User: The target is a HEPN domain-containing protein from Eubacteriales.

Target sequence: MPDHNSLQKDYAKYRIERAREDLEAAHLLYDAGNYRIANNRAYYAIFHAMRAVLVFDNFDSSKHSGVIAEFRRRYIKEGIFPIEISKMIGSAFTIRNASDYDDMFIASKSETEEQINNAEYVYRILSEYISRQTI

Starting minibinder: DEDEEETREEIREQRKFIRDLLKALKKGGKDREPYLKAYREALKEAVKELAELVKEQKKEERRKRKRQ

Predicted complex (target, then binder):
């Protein structure tokens, strides 16, 4: 029978794979010049990476505010990940909200490139952490 | 309650985002890959996210009924 730890590892792997797929989509959309949608995918890559990490804390939510708050409390406040990760999360969420709720918002190429680079960094750091939990 | 309102807002937003992707695909009619691949991947992930939000909404509705 699968144990609880094995089920956590499988679920975290599922979530981090979703994050990887979103990051790939963000890169493709950036190359195609669709910066609004690229920024949306970059944020969701970060979101699913956070959800993947939180699986090991028995926390699972689809709520943006709850996930960000819990991740910051458990991993930023406690010094596990650098504060730059928290700033990148906030920036990505702000840009995603502007893109999704403000029809007049226009994302620049350079701003979008920065967001994708941030998402790549967050994904890499969180993915490395998850790999250490799944040995 | 506030949890139900957040879930409702995100469902509304995901539906709008899917509609925007479908509109972008209609306006395309241009080069194929990677442009079409990028839109299809974003659509696939948006549909997965919407499905999760709908499941969350159903859980919140069941929780509410148990309290009544």
């Amino acid at each position: 029978m699968p144990d609880h730890n094995s089920l956590q590892k499988d679920y975290a792997k599922y979530r981090i794979e979703r994050a990887r797929e979103d990051l790939e989509a963000a890169h493709l959309l950036y190359d195609a010049g669709n910066y609004r949608i690229a920024n949306n995918r970059a944020y969701y890559a970060i979101f699913h990476a956070m959800r993947a990490v939180l699986v090991f804390d028995n926390f699972d939510s689809s709520k943006h505010s709850g996930v960000i708050a819990e991740f910051r409390r458990r991993y930023i406040k406690e010094g596990i990940f650098p504060i730059e990760i928290s700033k990148m999360i906030g920036s990505a969420f702000t840009i995603r909200n502007a893109s999704d709720y403000d029809d007049m918002f226009i994302a620049s190429k350079s701003e979008t490139e920065e967001q994708i680079n941030n998402a790549e960094y967050v994904y890499r750091i969180l993915s490395e952490y998850i790999s250490r939990q799944t040995i | 309650d506030e949890d139900e309102e957040e879930t409702r807002e995100e469902i509304r937003e995901q539906r709008k985002f899917i509609r925007d992707l479908l509109k972008a695909l209609k306006k395309g009619g241009k080069d194929r890959e990677p442009y079409l691949k990028a839109y299809r991947e974003a659509l696939k992930e948006a549909v997965k996210e919407l499905a999760e939000l709908v499941k969350e909404q159903k859980k919140e509705e069941r929780r509410k009924r148990k309290r009544q």

Expert: All structures and binding outcomes here are computed, with a model's interface score standing in for measurement.

User: The first round edits the binder with A38→G + E52→Q. A38 rests against target L28 and L29, while E52 forms salt bridges with target R15, R18 and R51. What happens?

Expert: The pair scores below the starting design, which remains the running best. No reliable binding pose emerges. Glycine gives up a methyl group and can loosen a helix, while glutamine gives up a charge, so either could be responsible.

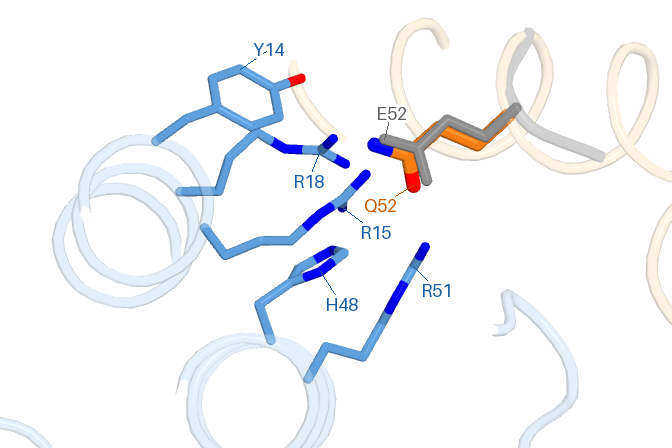
E52→Q, overlaid on the earlier pose near target R15, R18 and R51, with the old side chain gray, the new one orange and target residues blue. The close-ups each come from a single predicted structure, whose polar contacts are dashed; only those that persist from model to model count as bonds in the text.

User: What about E52→R alone, facing those same arginines?

Expert: It ranks lower and is dropped. The binder's placement is again uncertain. A positive side chain probably meets repulsion where glutamate found attraction.

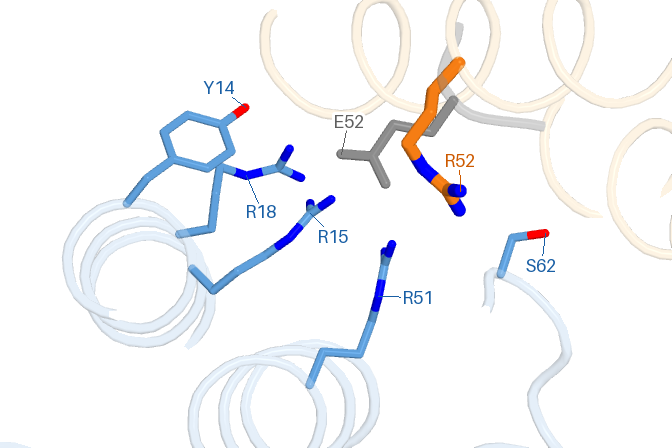
E52→R beside target R15, R18 and R51.

User: E13 lies against target D100 and Y101. How does E13→M fare?

Expert: It is predicted to boost binding and becomes the running best. M13 settles against target R96 and N97. Removing a negative charge next to D100 likely helps, and methionine's flexible chain can lie along the nonpolar parts of its neighbors.

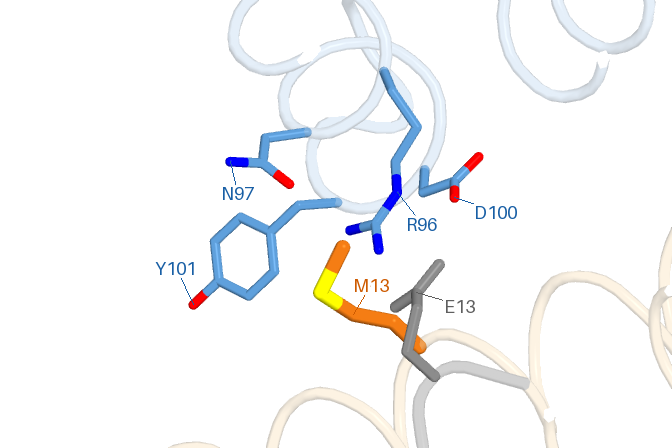
E13→M among target R96, N97, D100 and Y101.

User: Q14 hydrogen-bonds to target Y44. What does Q14→M do?

Expert: It scores far below the running best and is discarded. The model cannot place the binder with confidence. Methionine is similar in size but a poor hydrogen-bonding partner, which suggests that the polar tip matters.

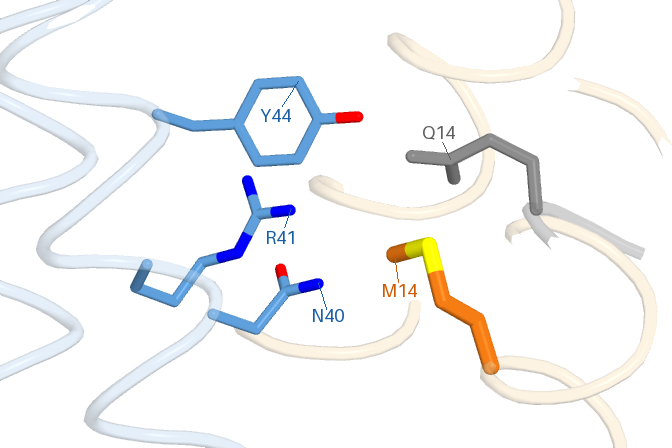
Q14→M, overlaid on the earlier pose near target N40, R41 and Y44.

User: In the running best, E49 leans on target Y44. And E49→D?

Expert: It scores about level, so E49 stays. D49 still touches Y44, forms a salt bridge with target R18 and hydrogen-bonds to target H48. Glutamate made those contacts in the starting design, so either acid seems to fit.

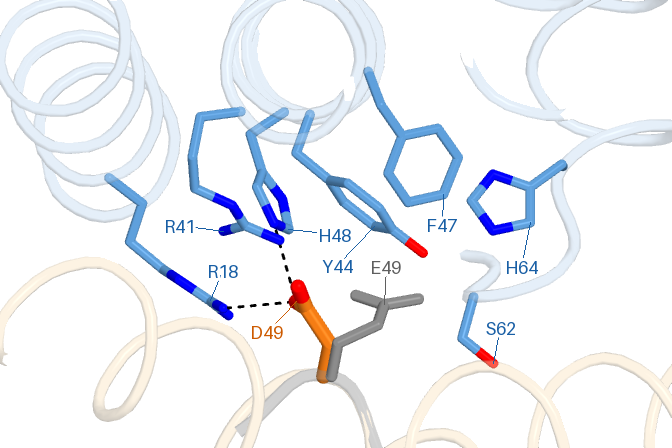
E49→D near target R18, Y44 and H48.

User: Next is E6→Q + E52→M. E6 pairs with target K63 and hydrogen-bonds to target S65, while E52 bridges to the arginine cluster. What is the result?

Expert: The pair is far inferior by the score and is not kept. No dependable pose is found. Both edits remove an acid from a positive partner, a plausible cause, though their shares cannot be separated.

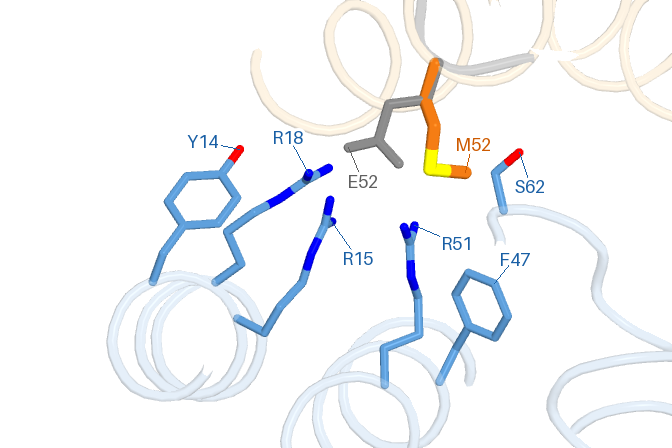
E52→M, overlaid on the earlier pose near target R15, R18 and R51.

User: E56 sits against target K63. How does E56→D compare?

Expert: It is predicted to be harmless but no better, so E56 remains. D56 hydrogen-bonds to target S62, while binder D3 loses its salt bridge with K63. The gains and losses may cancel.

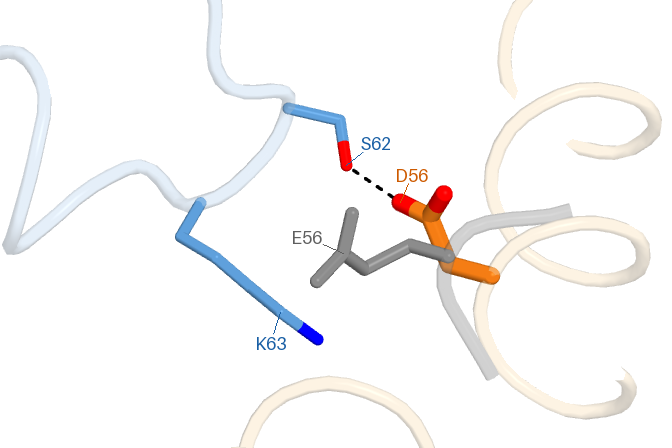
E56→D beside target S62 and K63.

User: And E56→P, at that same contact with K63?

Expert: That is predicted to diminish binding and is set aside. P56 makes no lasting contact, and binder E60 loses its salt bridge with target K63. Unlike either acid, proline lacks a backbone NH and probably distorts the second helix.

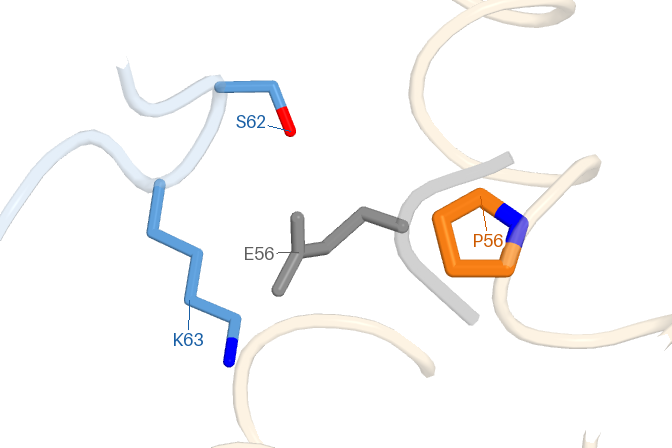
E56→P beside target S62 and K63.

User: E45 forms a salt bridge with target R18 but also lies near target E21 and D22. What comes of E45→N?

Expert: It ranks higher and joins E13→M in the running best. N45 hydrogen-bonds to both E21 and D22, and binder K44 gains a salt bridge with E21. The neutral amide can donate hydrogen bonds to acids that glutamate would repel, which apparently outweighs losing the R18 bridge.

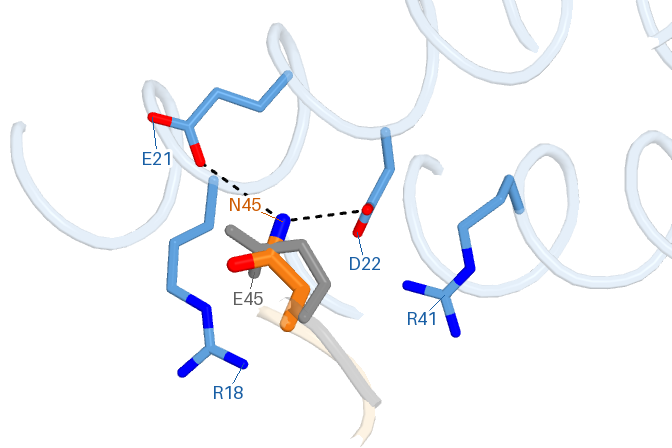
E45→N among target R18, E21, D22 and R41.

User: Now take L21→I + E41→T. Binder L21 touches target I37, and binder E41 is close to target E21. How do they do?

Expert: Together they are superior by the score, and both enter the running best. I21 only grazes I37, while T41 fits against target E21 and A25. Relief of another clash between acids is a reasonable explanation, but neither edit is tested alone.

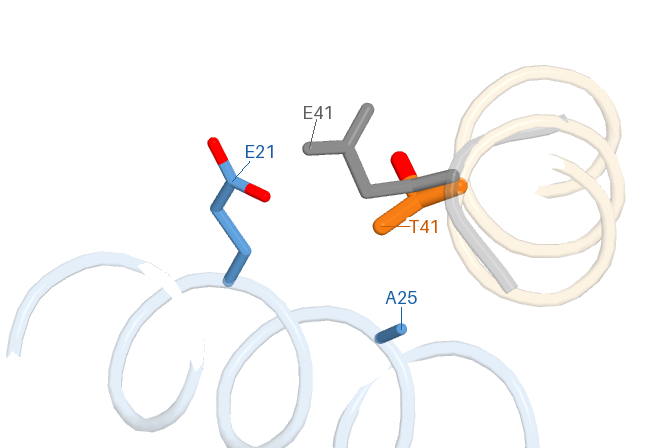
E41→T beside target E21 and A25.

User: What about Q14→E + E49→D? Q14 bonds to target Y44. E49 now bridges to target R18 and R41, contacts Y44 and H48, and lies near D22.

Expert: The ranking hardly moves, and neither is kept. E14 retains the Y44 hydrogen bond and adds a salt bridge with target R96. D49 keeps R18, Y44 and H48, but loses R41 and the proximity to D22. Compared with methionine, this supports the idea that position 14 needs a hydrogen-bonding tip.

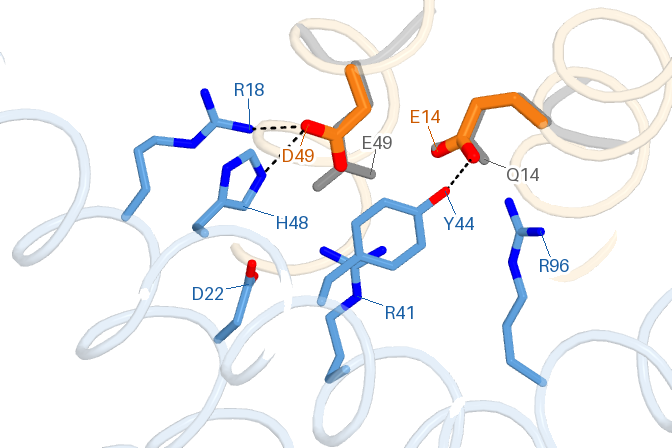
Q14→E + E49→D with target R18, R41, Y44, H48 and R96.

User: A24 only brushes target N34. What does A24→V give?

Expert: It scores on a par with the running best, so alanine stays. Valine also just brushes N34, suggesting that this position is peripheral.

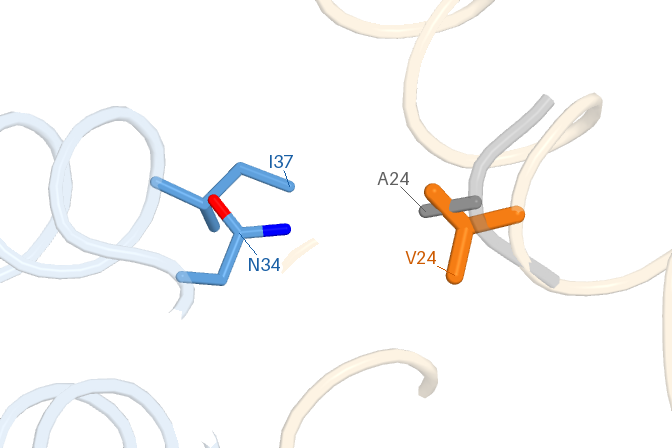
A24→V near target N34 and I37.

User: Next is R12→W + K44→H. R12 scarcely reaches target Y101, and K44 pairs with target E21. What happens?

Expert: The pair is predicted to be neutral and is not adopted. W12 lies against Y101, while H44 has no persistent target contact. New aromatic packing may offset the lost salt bridge, or both may matter little.

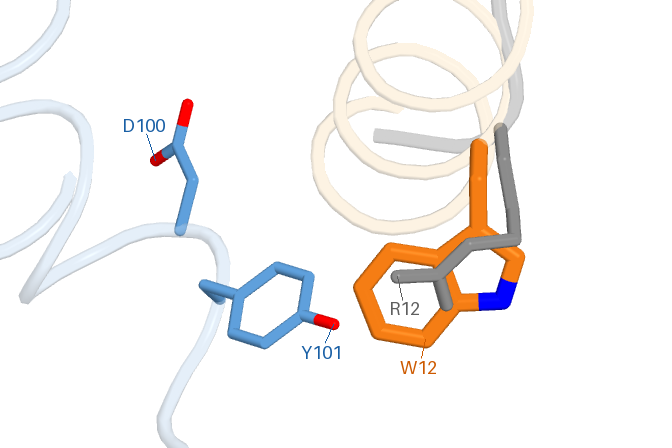
R12→W near target D100 and Y101.

User: How does E49→D do alone on the current running best, where E49 reaches target R18, R41, Y44 and H48?

Expert: It ranks about the same, so glutamate stays. D49 keeps all those partners and no longer crowds target D22. The site appears to tolerate either length of acid.

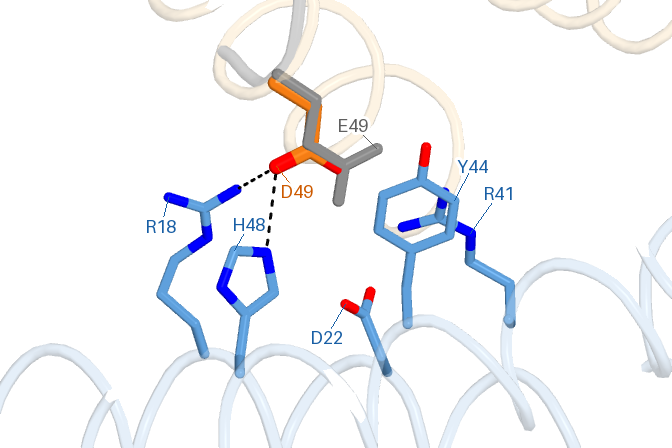
E49→D among target R18, D22, R41, Y44 and H48.

User: L53 makes glancing contact with target S62. And L53→I?

Expert: The score is essentially unchanged, and leucine is retained. I53 skims target S62 and K63. Binder E10 gains a hydrogen bond to target Y44 as binder T7 loses its own to K63, perhaps an even trade.

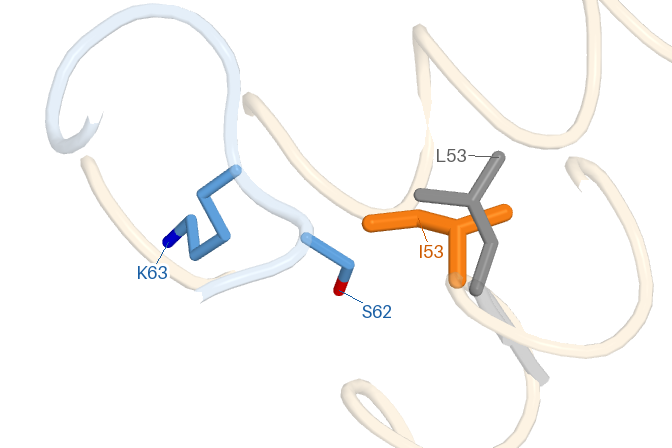
L53→I beside target S62 and K63.

User: A42 rests on target R41. How does A42→N fare?

Expert: It is predicted to be very harmful and is rejected. N42 still touches R41, and binder T41 loses contact with target A25. That small change hardly explains so large a drop, though a bigger polar side chain may crowd a tight spot.

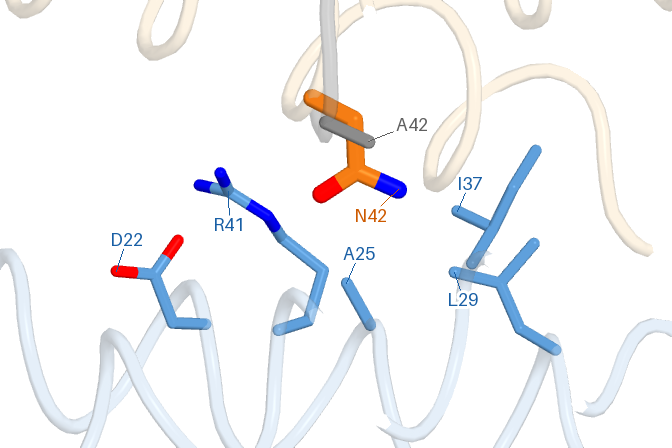
A42→N among target D22, A25, L29, I37 and R41.

User: K48 lies along target R18. What does K48→L do?

Expert: It scores about even, leaving the running best unchanged. Leucine lies along R18 too, so the contact probably relies on the carbon chain more than the charge.

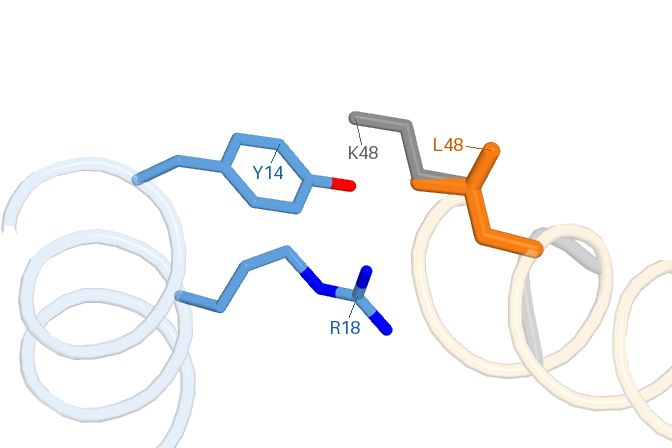
K48→L near target Y14 and R18.

User: Which design is best overall, and what does this target want?

Expert: The best carries E13→M + L21→I + E41→T + E45→N. It ranks far higher than the start and has a confidently predicted interface.

Final sequence: DEDEEETREEIRMQRKFIRDILKALKKGGKDREPYLKAYRTALKNAVKELAELVKEQKKEERRKRKRQ

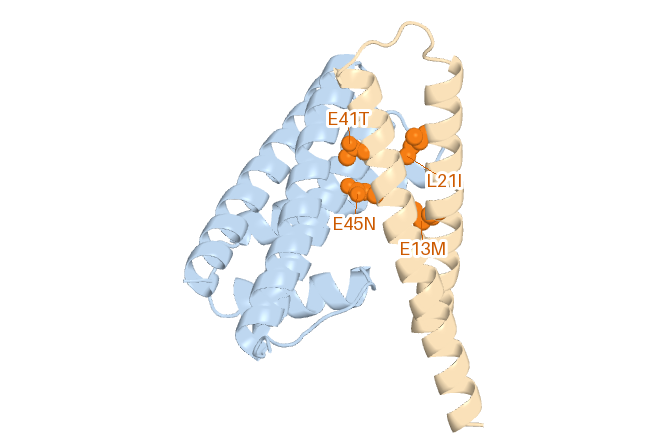
The final complex, with the target pale blue, the binder pale orange and side chains that differ from the start as orange spheres.

The predictions favor matching charge patch by patch. Acids suit binder position 52, facing target R15 and R51, and position 49, where glutamate or aspartate can reach target R18 and R41. Binder D3, E6 and E60 pair with target K63, and binder E10 with target R96, though none of these is edited alone.

Near the target's acids, neutral side chains are favored: methionine at binder position 13, where glutamate faced D100, asparagine at 45 beside E21 and D22, and possibly threonine at 41. M13 has no steady contact in the final model, so removing the charge may be its main benefit.

Binder position 14 appears to need a hydrogen-bonding partner for target Y44, and position 42 does far better with alanine than asparagine. Binder F17, Y35, A38 and Y39 supply packing across the target surface around L28, L29 and I37, while positions 24, 48 and 53 tolerate the nonpolar swaps tried.

The predictions argue against acids facing acids, arginine at binder position 52, methionine at 14, asparagine at 42 and proline at 56 in the second helix.